The target was the catalytic core domain-containing protein of the FeeM N-acyl amino acid synthase family from Lentisphaerota, possibly a single domain of it: MDFNYMYRFIQTQDISHAGCAYRLRYHVYCDEKKWLDAGGYPEGEEMDAYDGHSVIFLALDPEGNAVGTIRLIVKDDMISLPIGLNFNTGKQHFDNACEISRMAVPRNYRRGNVAIGLMRILFRHVLAHGDELEHVYISVEDRFLLALNLLGFEFIPIGPPAFCCGDVLVPSMLRAAELEPSLQRNNRRFYEWLMEDPHVMAAGKDNLLHVYTRTGDRKLAWKNGGA

The starting binder was a 116-residue nanobody: QVQLQESGGGLVQPGGSLRLSCAASGDISRFPILGWYRQSPGKQRELVATINRGGATEHVYSVKGRFTISRENAKNAWYLQMNSLKPEDTGVYYCHALYAFRHESWGQGTQVTVSS

The two are predicted to dock like this:
Amino acid sequence: MDFNYMYRFIQTQDISHAGCAYRLRYHVYCDEKKWLDAGGYPEGEEMDAYDGHSVIFLALDPEGNAVGTIRLIVKDDMISLPIGLNFNTGKQHFDNACEISRMAVPRNYRRGNVAIGLMRILFRHVLAHGDELEHVYISVEDRFLLALNLLGFEFIPIGPPAFCCGDVLVPSMLRAAELEPSLQRNNRRFYEWLMEDPHVMAAGKDNLLHVYTRTGDRKLAWKNGGA
Amino acid sequence: QVQLQESGGGLVQPGGSLRLSCAASGDISRFPILGWYRQSPGKQRELVATINRGGATEHVYSVKGRFTISRENAKNAWYLQMNSLKPEDTGVYYCHALYAFRHESWGQGTQVTVSS
């Protein structure tokens, strides 16, 4: 069976897709994990000010239902990134920068390819816009940061860990120009899958997701530092 | 395109208070996110506070307990009450509305100066 057949990954293009992402975020962040107070979101949609400056991705099942989402906040002259507001990052200037946040994958979908597929479409987007998205930021707990680096990414801490959103998170950065060389060096099989044309079968990904998801259900839902 | 206009900025001594207002040219009752941003001298524009359609608020850590965002849908307006002002609160304050997917508006800005 072709595992690409199970899920389709898209960038949101309209209000309907965005609504699906906001409802998934509500379900995971407010209802399931209780990282955010559900009372603040009476319409069952979690969104914040950064969504107006973001690229949002969805995972769809074969019936077209949204089963996962991830957000890439794109820095422009009008807005500071949450990582710069919530952590002591020293001399970071946040030029040509973006920040990964708001991964939301419901508990029932955490054992499959949803999270890794969302990361694939997000990083393919970064590579396609490398002149504009030179620095990729994330704040995550230590165990999730370790999992990313075991996949072959080279996220580097850029400041002290800090308590944020009910956990201690590590502010980290990856240079987009180093994304391909680091993956080729550290995990060539994963790199080849990440760069594979979606119309070509992407078999053999279950081992990476199994390792990634088996170490903790809580690690598939990322906390945004203060957003 | 909804137009936004700030008012209420000015010069104030440390420890003082100001109330910023944002007036919108259209109905704000369905706007999912309303906010205030500021740009301090030598820094990039940063989020200060937001309020969503349901009335939930978020404030950045440096202003929690001192600033309060509120919205008044009947007047197509929202506000930033700023108490216990400090010199580091000096900057240009912008109101912001995100009212649909990828549709937003910004005000022109109002100067707030906190100086003894």

The site centred on target residues G40 to H53, a stretch of loop and helix mixing acidic and hydrophobic side chains. All three of the nanobody's complementarity-determining regions (CDRs) met this stretch, while its framework covered target Y50, M78 and I79. Numbering is sequential along each chain, not by an antibody scheme, and residues are the binder's unless assigned to the target. All structures were modelled, and effects on binding were predicted from them rather than measured.

The first design carried A100R in CDR3, where alanine had no consistent target contact. Predicted binding was essentially unchanged, and the starting sequence remained the working design. The arginine formed a salt bridge with target E45 but lay near target R23, so attraction and repulsion may have cancelled.

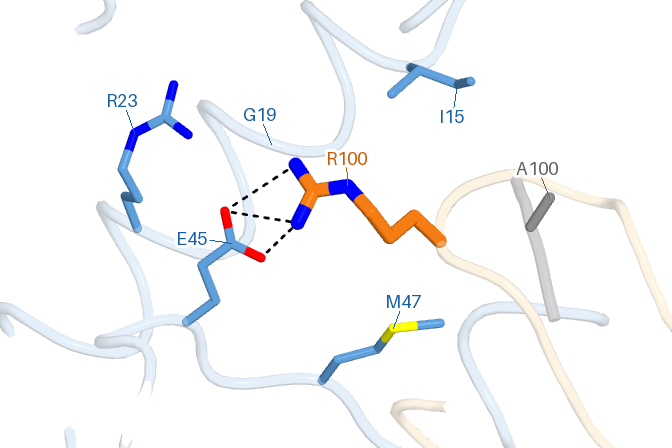
A100R is shown with the old side chain in gray, the new one in orange, and target residues including R23 and E45 in blue. The close-ups each come from a single predicted structure, whose polar contacts are dashed; the text counts only contacts that most of the models share.

N52S replaced a CDR2 asparagine that hydrogen-bonded to the backbone of target G40. It was predicted to strengthen binding greatly and entered the working design. Serine kept that bond, G54 added a backbone hydrogen bond to target G40, and R53 reached target P42, although A56 eased away from target G40. The shorter side chain probably let the two loops settle closer.

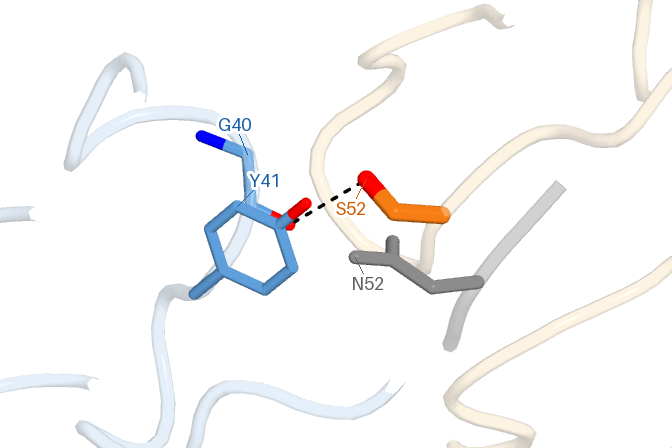
N52S is shown beside target G40 and Y41.

In CDR1, P32A removed a proline that rested against target M47. This was predicted to weaken binding and was dropped. Alanine still touched target M47, but R53 lost target P42, suggesting that the rigid proline helped position the neighbouring loop.

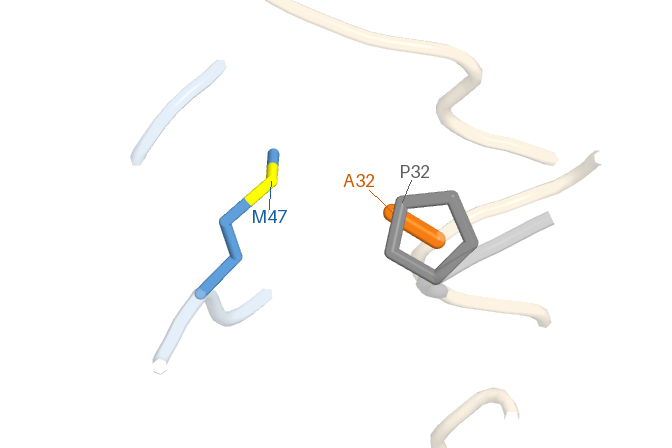
P32A is shown beside target M47.

I33N and G54Q were tested together. I33 lay against target M47, D48 and A49, and G54 bonded to the backbone of target G40. The pair was predicted to weaken binding severely, and the nanobody could not be placed reliably. Either a polar group in a close-packed spot or the loss of glycine's flexibility could have been responsible.

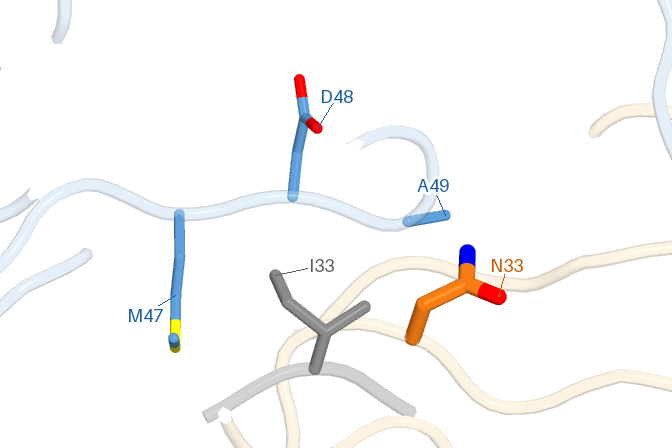
I33N is shown with target M47, D48 and A49.

The next design combined P32V, F101K and E104F. P32 touched target M47, while in CDR3, F101 covered target D14, I15 and A18, and E104 grazed target H53. Binding was predicted to weaken sharply. Without a dependable model of the complex, no single mutation could be blamed.

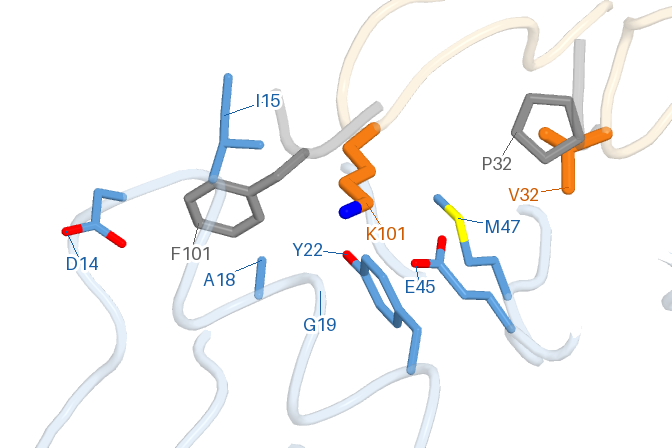
F101K and P32V are shown with target D14, I15, A18 and M47.

S52A, A56S and A100V changed the serine bonded to target G40 and two alanines that skimmed target G40 and M47, respectively. Together they were predicted to weaken binding greatly, leaving the binding mode uncertain. Loss of the serine hydroxyl was a plausible cause, though it was not isolated.

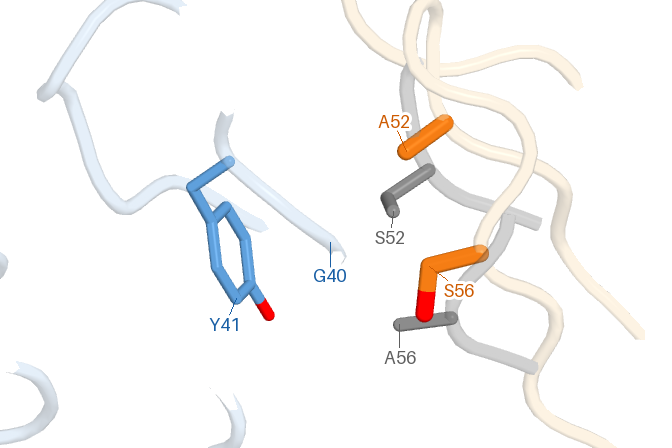
S52A and A56S are shown with target G40 and Y41.

P32G, S52P and G54I altered the proline against target M47 and both CDR2 residues bonded to target G40. The prediction was for much weaker binding, with no reliable placement. Each mutation added or removed a glycine or proline, so the loops may have changed shape.

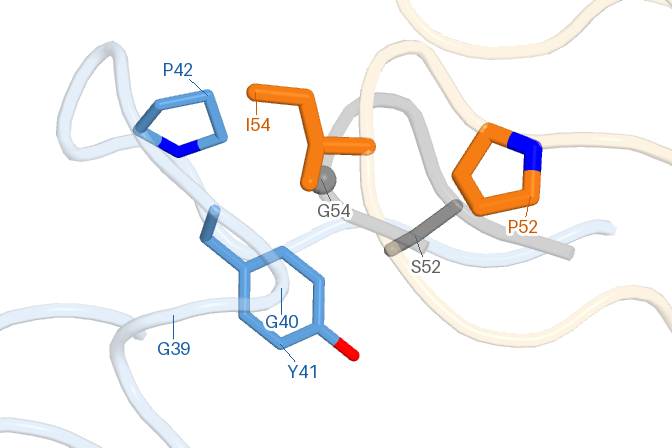
G54I and S52P are shown with target G39 to P42.

I33V trimmed one carbon from the side chain lying against target M47, D48 and A49. It was predicted to strengthen binding and joined N52S in the working design. Valine retained those partners, and L98 gained contact with target A49 and D51. A smaller branched side chain may have made room for CDR3 to approach.

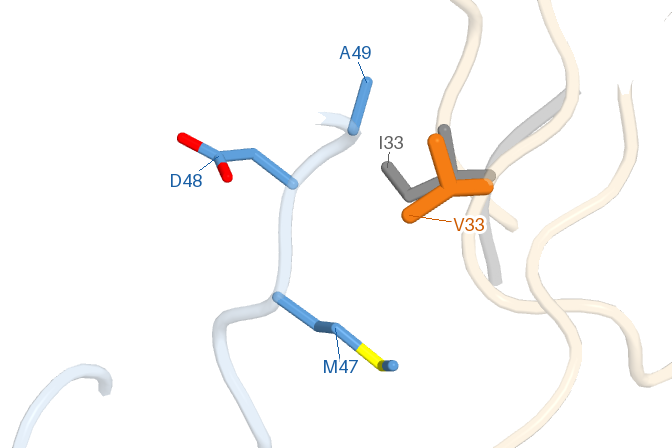
I33V is shown with target M47, D48 and A49.

F101G removed the aromatic ring that now covered target Q13, D14, I15 and A18. It was predicted to weaken binding markedly and was set aside. Glycine only brushed target I15, and L98 lost target D51 and G52. New contacts, including a hydrogen bond from R102 to the backbone of target D51, apparently did not make up for the lost packing.

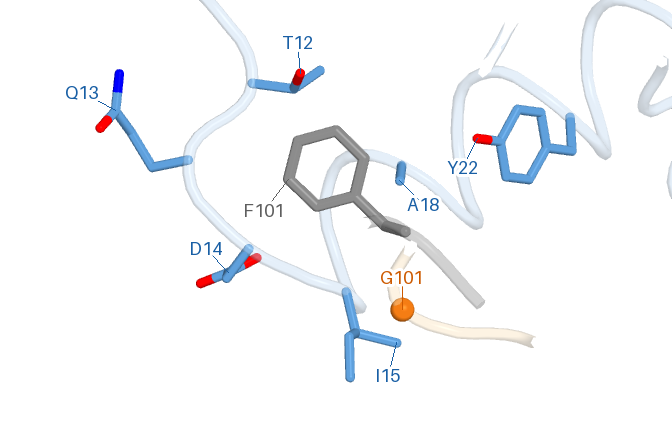
F101G is shown with target Q13, D14, I15 and A18.

Another design carried P32L, S52H and R102Q. P32 met target M47, S52 bonded to target G40 and leaned on target Y41, and R102 lightly touched target Q11 to Q13. The combination was predicted to weaken binding severely and gave no trustworthy complex. Histidine may have crowded position 52, but the other mutations could also have contributed.

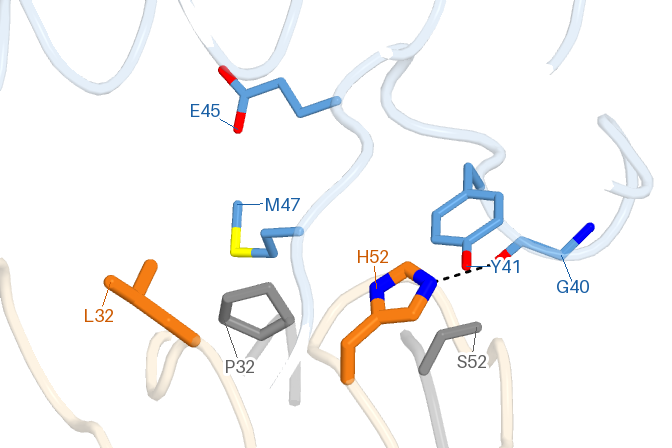
S52H and P32L are shown with target G40, Y41 and M47.

V33L, S52I and F101R changed a residue in each CDR, facing target M47 to A49, G40 and Y41, and the patch around I15, respectively. Binding was predicted to weaken greatly. The nanobody shifted, with L33 missing target A49, I52 lacking the bond to target G40, and R101 lying against target G52. Framework contacts with target Y50, K75 and I79 also disappeared, and the contacts gained elsewhere seemingly could not compensate.

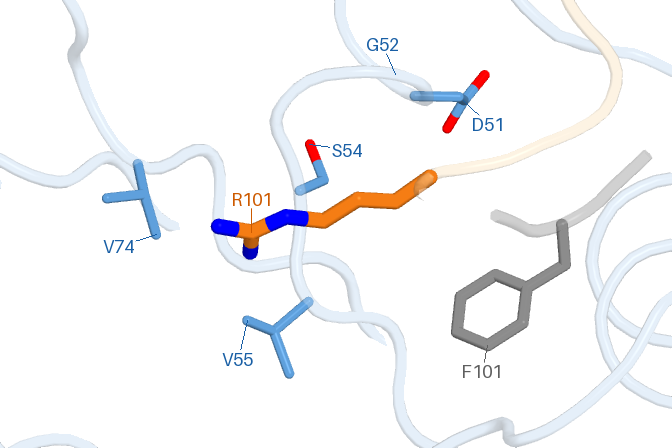
F101R is shown near target D51, G52 and S54, with the old binder overlaid on the new pose.

A100R and F101G were then paired, replacing an alanine that grazed target I15 and M47 and the ring over target Q13 to I15 and A18. The pair was predicted to strengthen binding, and both entered the working design. R100 formed a salt bridge with target E45, still near target R23. R102 met target D51 and I56 and bonded to the backbone of target S54, while L98 lost several partners. Since F101G alone had fared badly in the same background, R100 made the difference, perhaps by anchoring a loop that glycine had freed to rearrange.

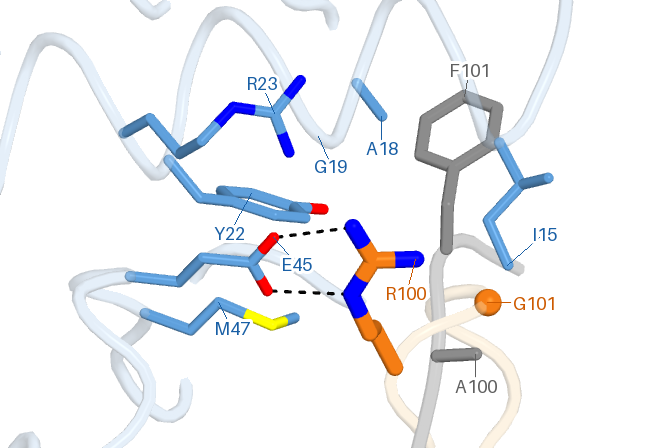
F101G and A100R are shown with target I15, R23, E45 and M47.

E104H replaced a glutamate that lay against target H53 and hydrogen-bonded to it. The mutation was predicted to weaken binding sharply, and no convincing complex emerged. The carboxylate may have been holding this end of CDR3 in place.

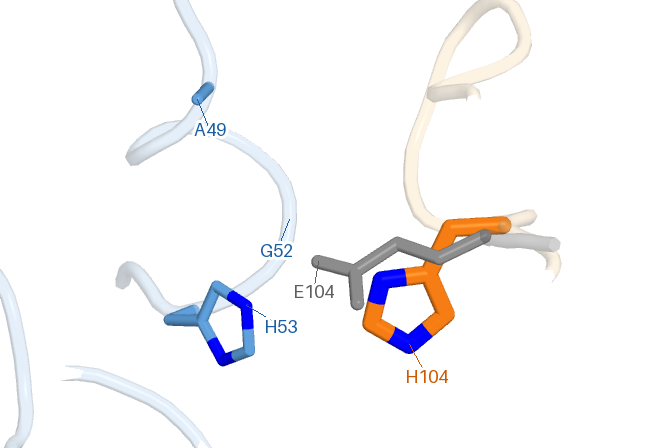
E104H is shown with target A49, G52 and H53.

S52F and E104N exchanged the residues hydrogen-bonded to target G40 and H53. They were predicted to weaken binding greatly, and the nanobody's position was unresolved. Phenylalanine is bulky and lacks a hydroxyl, whereas asparagine is shorter than glutamate and uncharged, so either could have been at fault.

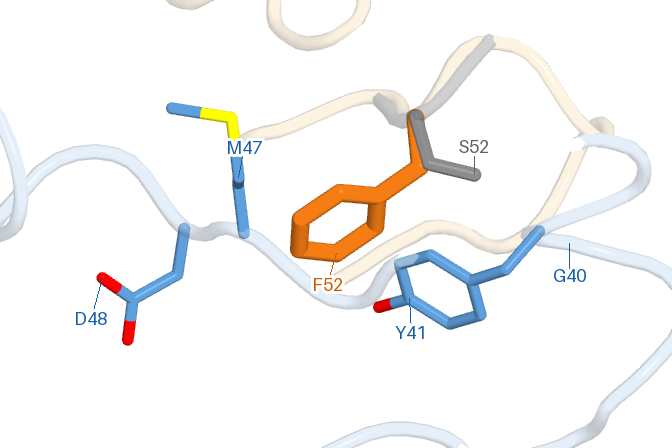
S52F is shown near target G40 and Y41, overlaid on the earlier design's pose.

V33A and G54T changed the valine against target M47, D48 and A49 and the glycine bonded to target G40. Much weaker binding was predicted, without a dependable structure. Alanine may have been too small to fill the space, or threonine may have strained the CDR2 turn.

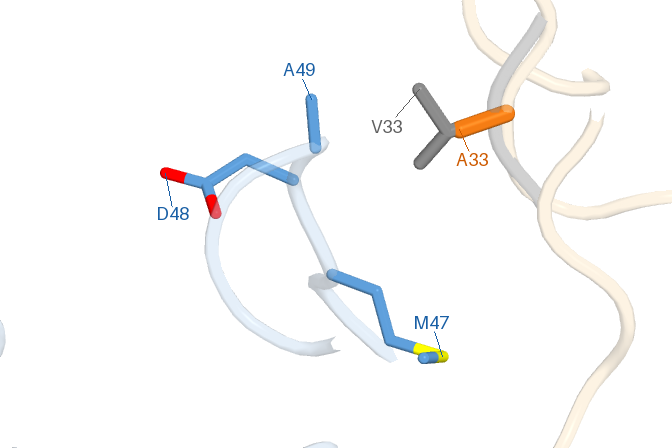
V33A is shown near target M47, D48 and A49, overlaid on the earlier design's pose.

S29L, Y99T and E104H were introduced together. S29 in CDR1 had no regular partner, Y99 in CDR3 skimmed target M47, and E104 bonded to target H53. This design was predicted to strengthen binding and became the working design. H104 lay against target G52 and H53 and bonded to the backbone of the former. L98 regained target A49 and G52, and A56 met target Y41, while R102 lost target I56. Neither L29 nor T99 gained a contact, so their effect in offsetting the cost of E104H alone was presumably indirect, perhaps through loop shape.

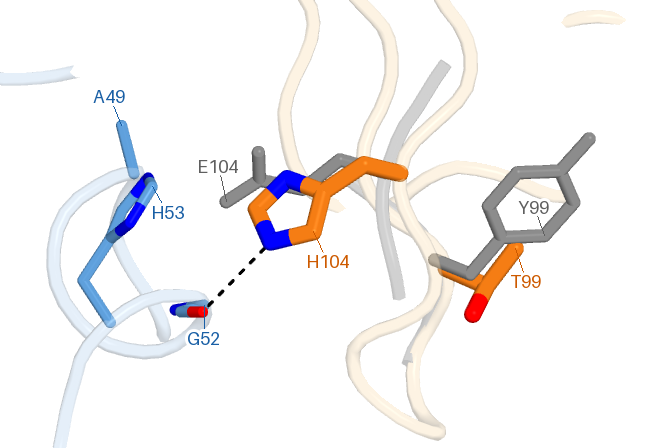
E104H and Y99T are shown with target A49, G52 and H53.

This was the best design overall and was predicted to bind far more strongly than the start. It carried S29L, I33V, N52S, Y99T, A100R, F101G and E104H: QVQLQESGGGLVQPGGSLRLSCAASGDILRFPVLGWYRQSPGKQRELVATISRGGATEHVYSVKGRFTISRENAKNAWYLQMNSLKPEDTGVYYCHALTRGRHHSWGQGTQVTVSS

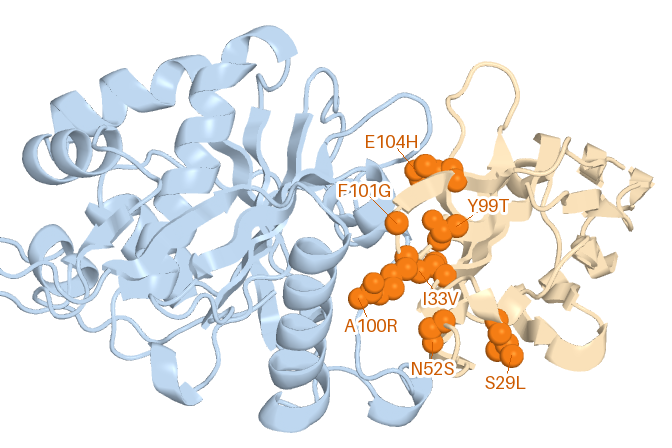
The final complex is shown with the target in pale blue, the binder in pale orange and the mutated side chains as orange spheres.

Against this target, the predictions favoured compact side chains and hydrogen bonds to exposed backbone. The surface around target M47 suited proline at binder position 32 and a small branched hydrophobe at 33, alongside L98. Target G40 and Y41 suited a small hydrogen-bonding serine at 52, with glycine retained at 54. Arginines at 53 and 100 paired with target E43 and E45, while R102 and H104 bonded to the target backbone between D51 and S54. Framework residues Y37, R45, L47 and W106 covered target Y50, M78 and I79 but were never varied.

The predictions argued against replacing P32 and, with less certainty because the mutations came in groups, against bulk at 52, any side chain at 54, and polar, very small or differently branched residues at 33. In CDR3 they depended on context: glycine at 101 was favoured only with R100, and histidine at 104 only in the company of L29 and T99, so neither was a mutation to make alone.